The target is a gamma-glutamylcyclotransferase family protein from Rhizobiaceae.

Target sequence: MVEIVHVFAFGTLKKGFVLHQRGLAGAHYCGRAQTRKAYPMVIAGQWFAPMMFDEPGTGSIVSGELYELSGEMLSKLDRLESVGQPGHFRKRIELETASGNLADAFAYFKARRLAVPIYTGYLSTYDDDRFVPTERRS

Starting nanobody, numbered sequentially like the target: EVQLVESGGRLVRTGGSLRLSCAASGSLSNIGAMGWFRQAPGKEREVVALIQFSRNRTWHADFVKGRFTISRDNAKNTVYLQMNSLKPEDTAVYYCAAFEYLGYTTYWGQGTQVTVSS

Folding the sequences together gives this model.
Amino acid sequence: MVEIVHVFAFGTLKKGFVLHQRGLAGAHYCGRAQTRKAYPMVIAGQWFAPMMFDEPGTGSIVSGELYELSGEMLSKLDRLESVGQPGHFRKRIELETASGNLADAFAYFKARRLAVPIYTGYLSTYDDDRFVPTERRS
Amino acid sequence: EVQLVESGGRLVRTGGSLRLSCAASGSLSNIGAMGWFRQAPGKEREVVALIQFSRNRTWHADFVKGRFTISRDNAKNTVYLQMNSLKPEDTAVYYCAAFEYLGYTTYWGQGTQVTVSS
Repeated sequence: MVEIVHVFAFGTLKKGFVLHQRGLAGAHYCGRAQTRKAYPMVIAGQWFAPMMFDEPGTGSIVSGELYELSGEMLSKLDRLESVGQPGHFRKRIELETASGNLADAFAYFKARRLAVPIYTGYLSTYDDDRFVPTERRS
Repeated sequence: EVQLVESGGRLVRTGGSLRLSCAASGSLSNIGAMGWFRQAPGKEREVVALIQFSRNRTWHADFVKGRFTISRDNAKNTVYLQMNSLKPEDTAVYYCAAFEYLGYTTYWGQGTQVTVSS
């Protein structure tokens, strides 16, 4: 597969966060970016996950990081992000890079019904250390 | 497949104490956490406390911190909420919830009424 795609990391995939190495090792870092539209992002669920909902126009402009990946890397990232489980999906969204350029990238969303409980209001930046990765859940 | 039964809700005076119980039964092997939520009239249901089963790690909302304590009796499959220093604003229906370890299904009890009089 000779496909190049971009991913917007706003949560646990960001540099310095718990899933960064598992999800984005070998990916090319393209710089900081933010969403063009507001999105609701919260900390939610029994494992304190950052969750962004596909409800553009509500919440805040979300900041994060832009990465370039191969299609093979995207497939591995989909498995890490549980794409295929109910309410887990990725969608291409519009971003603005730090230099002011427009970009499109995949972002990983969750259905709002999965966010039980919600611990925060709407966030612009994820900076929470409570997330429990899969290997620490049992 | 999971049934939750709350008990212990009643009328108490301001400053009083209550202990709520939630007995869980059914297919419990897939449950990774349990918690207490509350809903006052005209308000959204809000999380009060959570306990994760693997490490008995607890979490409490700021508005109850220092006053309420979640705990678990593994032998009885029962989760408790000890409520101290009760205030009129604690008046609500309290719901027990159970969360699947590998999924996102949430099981709810029927609720138990707590009323705190001035």

All structures and binding outcomes described here are computed predictions rather than measurements.

## Round 1: Y101L

The swap Y101L, in the binder's CDR3, makes predicted binding much stronger than that of the starting design. Tyrosine rests against the target's W47; leucine keeps that contact and also reaches target R137. Meanwhile, binder S54 settles against R137 and gains a hydrogen bond to the backbone of target R136. A compact aliphatic side chain seems to fit here better than a broad, rigid ring. This variant becomes the template, the design on which further swaps are made.

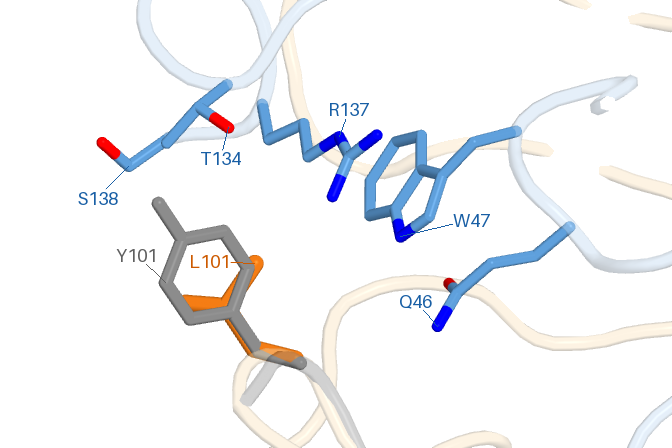
Y101L, with the old side chain in gray, the new one in orange, and target residues Q46, W47, T134, R137 and S138 in blue. The close-ups each come from a single predicted structure, whose polar contacts are dashed; the description keeps to bonds found in a majority of the models.

## Round 2: Q52Y

With Q52Y in CDR2, the variant underperforms the template in silico by a wide margin. Glutamine hydrogen-bonds to the backbone of target Q46 and lies against target W47. The tyrosine variant yields no reliable pose, so its contacts are unknown. Plausibly, the larger ring cannot place its hydroxyl where the amide makes its bond. Q52 stays.

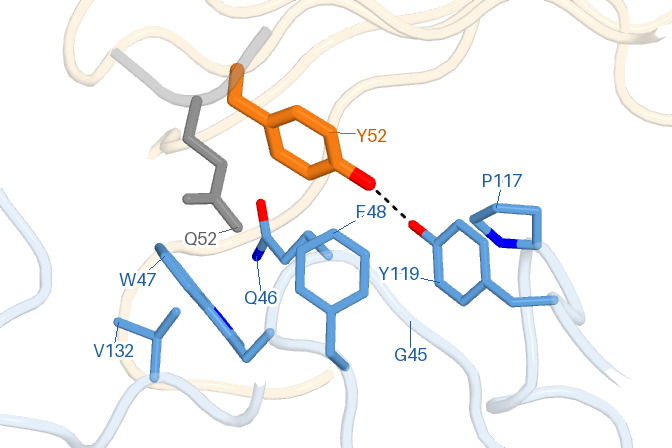
Q52Y among target residues including Q46, W47, F48 and Y119.

## Round 3: A33S

A33S, in CDR1, makes the nanobody more likely to bind, by the model. Alanine already touches target Q46 and hydrogen-bonds to it through the binder's backbone. Serine preserves these interactions and adds a hydrogen bond from its side chain. The gain probably comes from that hydroxyl, which gives a polar target residue another partner with little added bulk. S33 joins the template.

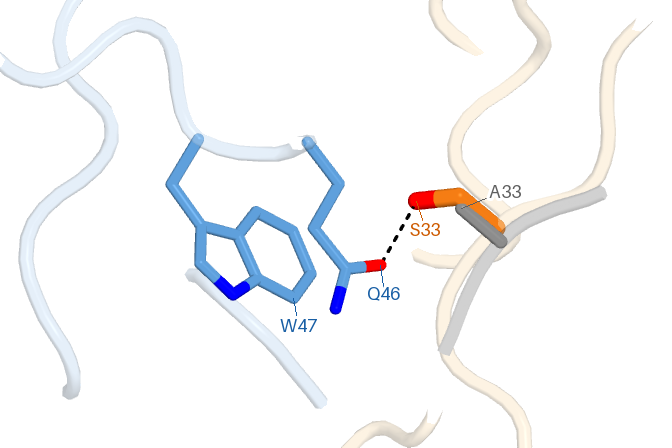
A33S beside the target's Q46 and W47.

## Round 4: R57Y

The CDR2 swap R57Y outperforms the template in silico. Arginine holds its positive charge near that of target R136, whereas the neutral tyrosine leans on target F48. Relief of repulsion and the new aromatic contact may both help, and this swap cannot separate them. Elsewhere, binder R55 picks up target V132, while S54 loses its bond to the R136 backbone and L101 parts from target R137. Y57 is carried forward with L101 and S33.

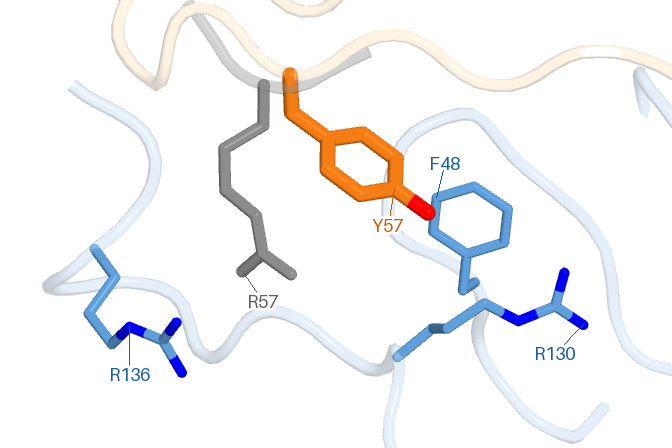
R57Y with target residues F48, R130 and R136.

## Round 5: L101W

Predicted binding is much weaker after L101W in CDR3. Leucine contacts only target W47, while tryptophan extends to R137 and S138 as well. However, the nanobody shifts on the target: its L50 leaves target F48, and its Y104 leaves target H88 and L114. Accommodating the indole appears to cost more across the interface than it earns locally. The template keeps leucine.

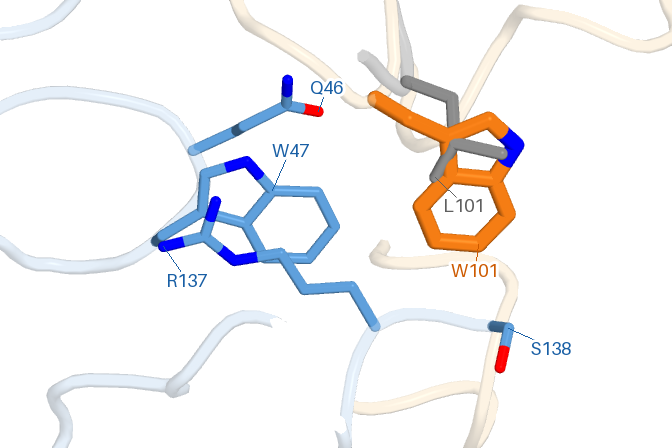
L101W next to Q46, W47, R137 and S138 of the target.

## Round 6: L101H

Histidine at the same position, L101H, leaves the design far less likely to bind, by the model, and is set aside. It retains leucine's contact with target W47 and adds R137 and S138, while binder L50 loses touch with target Q46. Tyrosine, tryptophan and histidine differ in size and polarity, yet each trails leucine, which suggests that a flat ring suits this spot poorly.

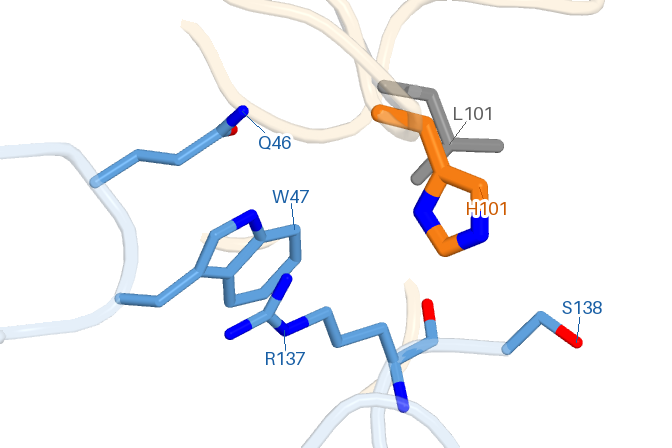
L101H and the target's Q46, W47, R137 and S138.

## Round 7: G103A

G103A adds a methyl group to CDR3, and the variant underperforms in silico. Glycine and alanine both merely graze target Q46, so direct contacts do not explain the result. Binder L101 gains target R137, and binder L50 loses target F48. Glycine may permit a loop conformation that alanine disfavors, and it remains in the template.

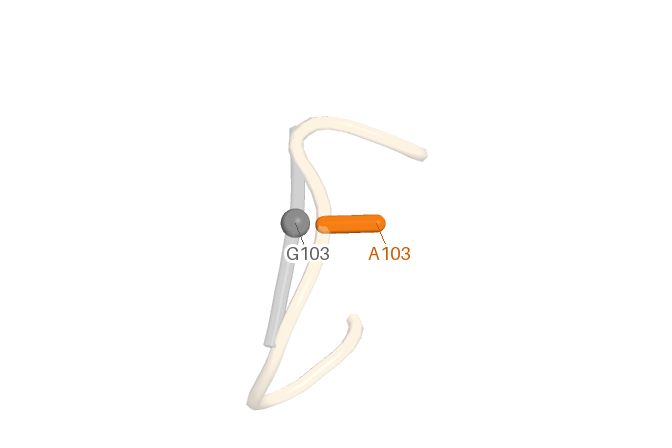
G103A, with no target residue near enough to be drawn.

## Round 8: S54P

The swap S54P in CDR2 gives far weaker predicted binding. Serine hydrogen-bonds to the backbone of target R137 and sits against S138, at the end of the target chain. The model cannot place the proline variant with confidence. Proline lacks both a hydroxyl and a backbone NH, and it constrains the loop, so either lost bonding or altered shape could be responsible. S54 is retained.

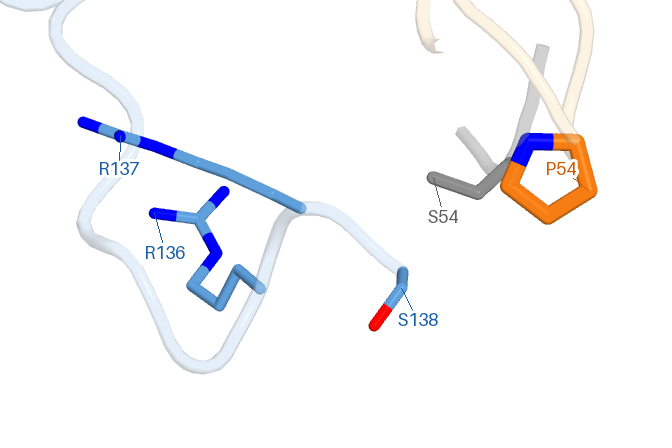
The S54P variant laid onto the template's pose, with target R136, R137 and S138.

## Round 9: F99T

By the model, F99T in CDR3 makes binding much less likely. Phenylalanine spans target Q46, V116 and P117, but threonine reaches only Q46. Binder L101 gains a backbone hydrogen bond to target W47 and a contact with R137, evidently without making up the difference. The likely cost is the loss of cover over the nonpolar V116 and P117. The template is unchanged.

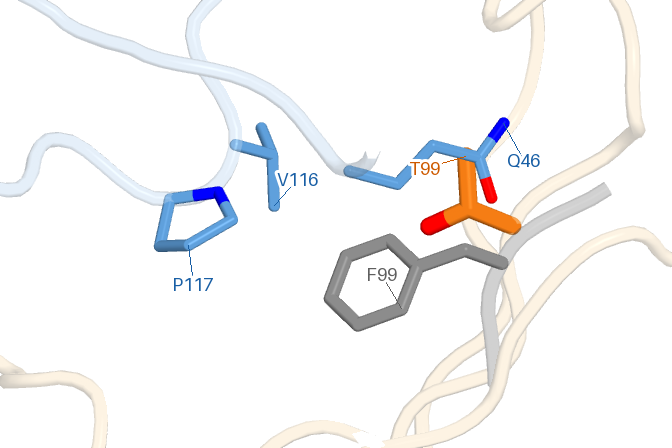
F99T with the target's Q46, V116 and P117.

## Round 10: G32E

Carrying G32E in CDR1, the nanobody greatly underperforms the template in silico. Glycine only brushes target Q46 and W47, and glutamate only brushes Q46. The larger changes lie nearby: the pose moves, binder S33 loses its backbone hydrogen bond to Q46, and neither S33 nor L50 stays packed against that residue. A long, charged side chain at position 32 probably disturbs how the loop seats, so glycine stays.

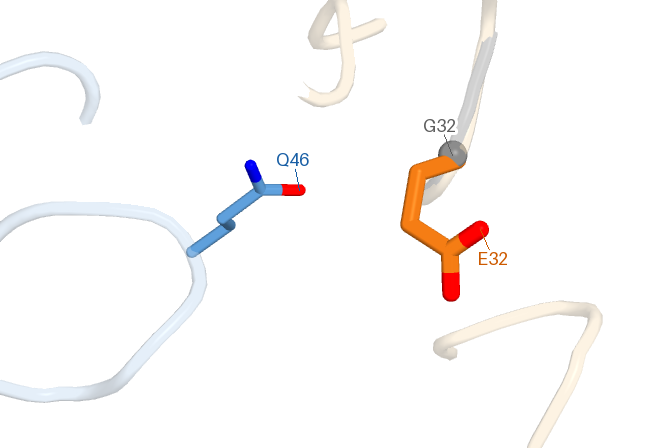
G32E near target Q46, with the old binder laid onto the new pose.

## Round 11: L101R

Predicted binding is weaker with L101R in CDR3. Arginine gives up leucine's packing against target W47, although its backbone hydrogen-bonds to that residue, and it lies along target R137 and S138. Binder S54 also loses its bond to the R137 backbone. The penalty is smaller than with the rings, perhaps because a flexible chain is easier to accommodate, but leucine appears the better partner for W47 and is kept.

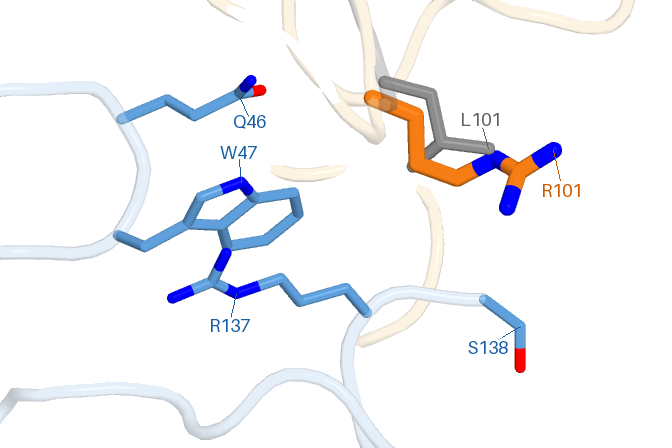
L101R alongside target Q46, W47, R137 and S138.

## Round 12: F99V

The CDR3 variant F99V is far less likely to bind, by the model. No dependable pose emerges to compare with phenylalanine's contacts on target Q46, V116 and P117. Valine is nonpolar but, like threonine, short and branched near the backbone. Hydrophobic character alone therefore seems insufficient without the ring's reach, and F99 remains.

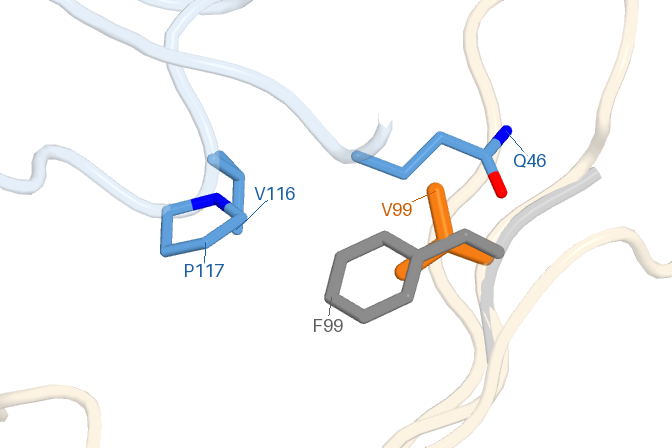
The F99V variant superimposed on the template's pose, with target Q46, V116 and P117.

## Round 13: E100D

Shortening a CDR3 side chain with E100D weakens predicted binding. Both residues are acidic, and both hydrogen-bond to target Q46 through their own backbone. Binder S54 gains a bond to the target's R136 backbone, and L101 gains a backbone bond to target W47 and a contact with S138, while L50 loses target F48. These changes offer no clear explanation for the decline. The template keeps E100.

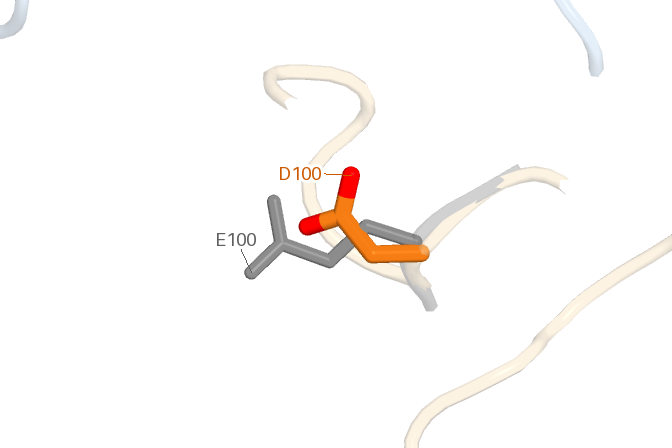
E100D, with no target residue within drawing distance.

## Round 14: Y57W

In silico, the CDR2 swap Y57W underperforms by a large margin. Tyrosine rests on target F48, but the placement of the tryptophan variant is too uncertain to assign contacts. Its fused rings may be too bulky or differently shaped from what this site accepts, so being neutral and aromatic is apparently not enough. Y57 stays.

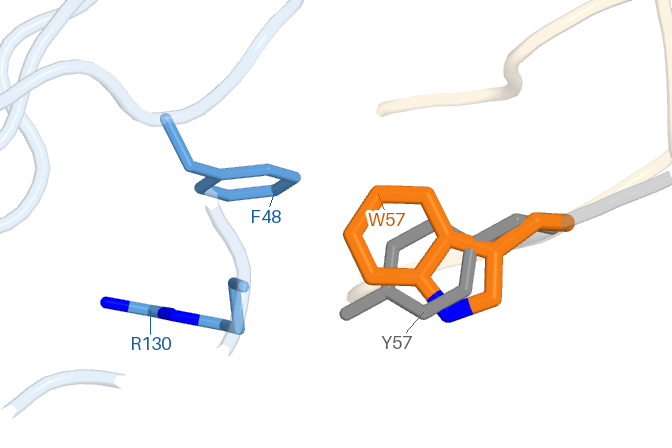
The Y57W variant laid onto the template's pose, with target F48 and R130.

## Round 15: F99Q

With F99Q in CDR3, predicted binding is much weaker, and the swap is dropped. Glutamine maintains contact with target Q46 but misses V116 and P117. Binder L50 also loses target F48, while S54 gains a bond to the backbone of target R136. Together with threonine and valine, this result suggests that position 99 needs both reach and a broad nonpolar face.

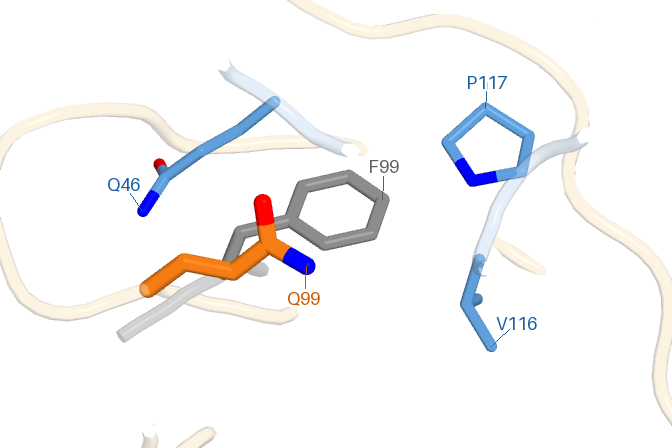
F99Q beside Q46, V116 and P117 of the target.

## The resulting design

The best design is the template from round 4, which combines A33S, R57Y and Y101L. It far outperforms the starting nanobody in silico, and its interface is predicted with confidence.

Final sequence: EVQLVESGGRLVRTGGSLRLSCAASGSLSNIGSMGWFRQAPGKEREVVALIQFSRNYTWHADFVKGRFTISRDNAKNTVYLQMNSLKPEDTAVYYCAAFELLGYTTYWGQGTQVTVSS

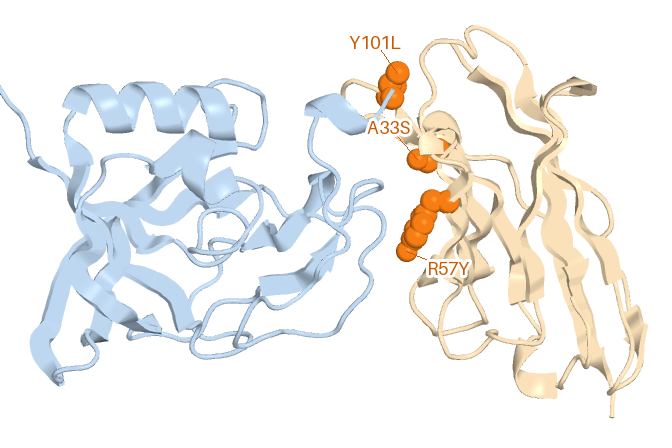
The whole final complex, with the target in pale blue, the binder in pale orange, and side chains that differ from the start as orange spheres.

## What the target asks of a binder

The predictions favor a binder that surrounds target Q46 with hydrogen bonds: a small hydroxyl-bearing residue at 33, a glutamine at 52 and the backbone of E100. Serine at 54 supplies a further polar link, to the backbone of target R137.

Around this center, they favor nonpolar surfaces of particular shapes: phenylalanine at 99 over target V116 and P117, leucine at 101 against W47, and tyrosine at 57 against F48. The modelled interface also sets binder L50 and W59 on target F48, Y104 on H88 and L114, and framework F37, V47 and W108 on the V116–P117 patch, although no swap tests these positions.

The predictions disfavor rings or arginine at 101, smaller or polar replacements at 99, arginine or tryptophan at 57, tyrosine at 52, proline at 54 and aspartate at 100. They also favor keeping glycine at 32 and 103, where added side chains lower predicted binding even though the positions scarcely meet the target.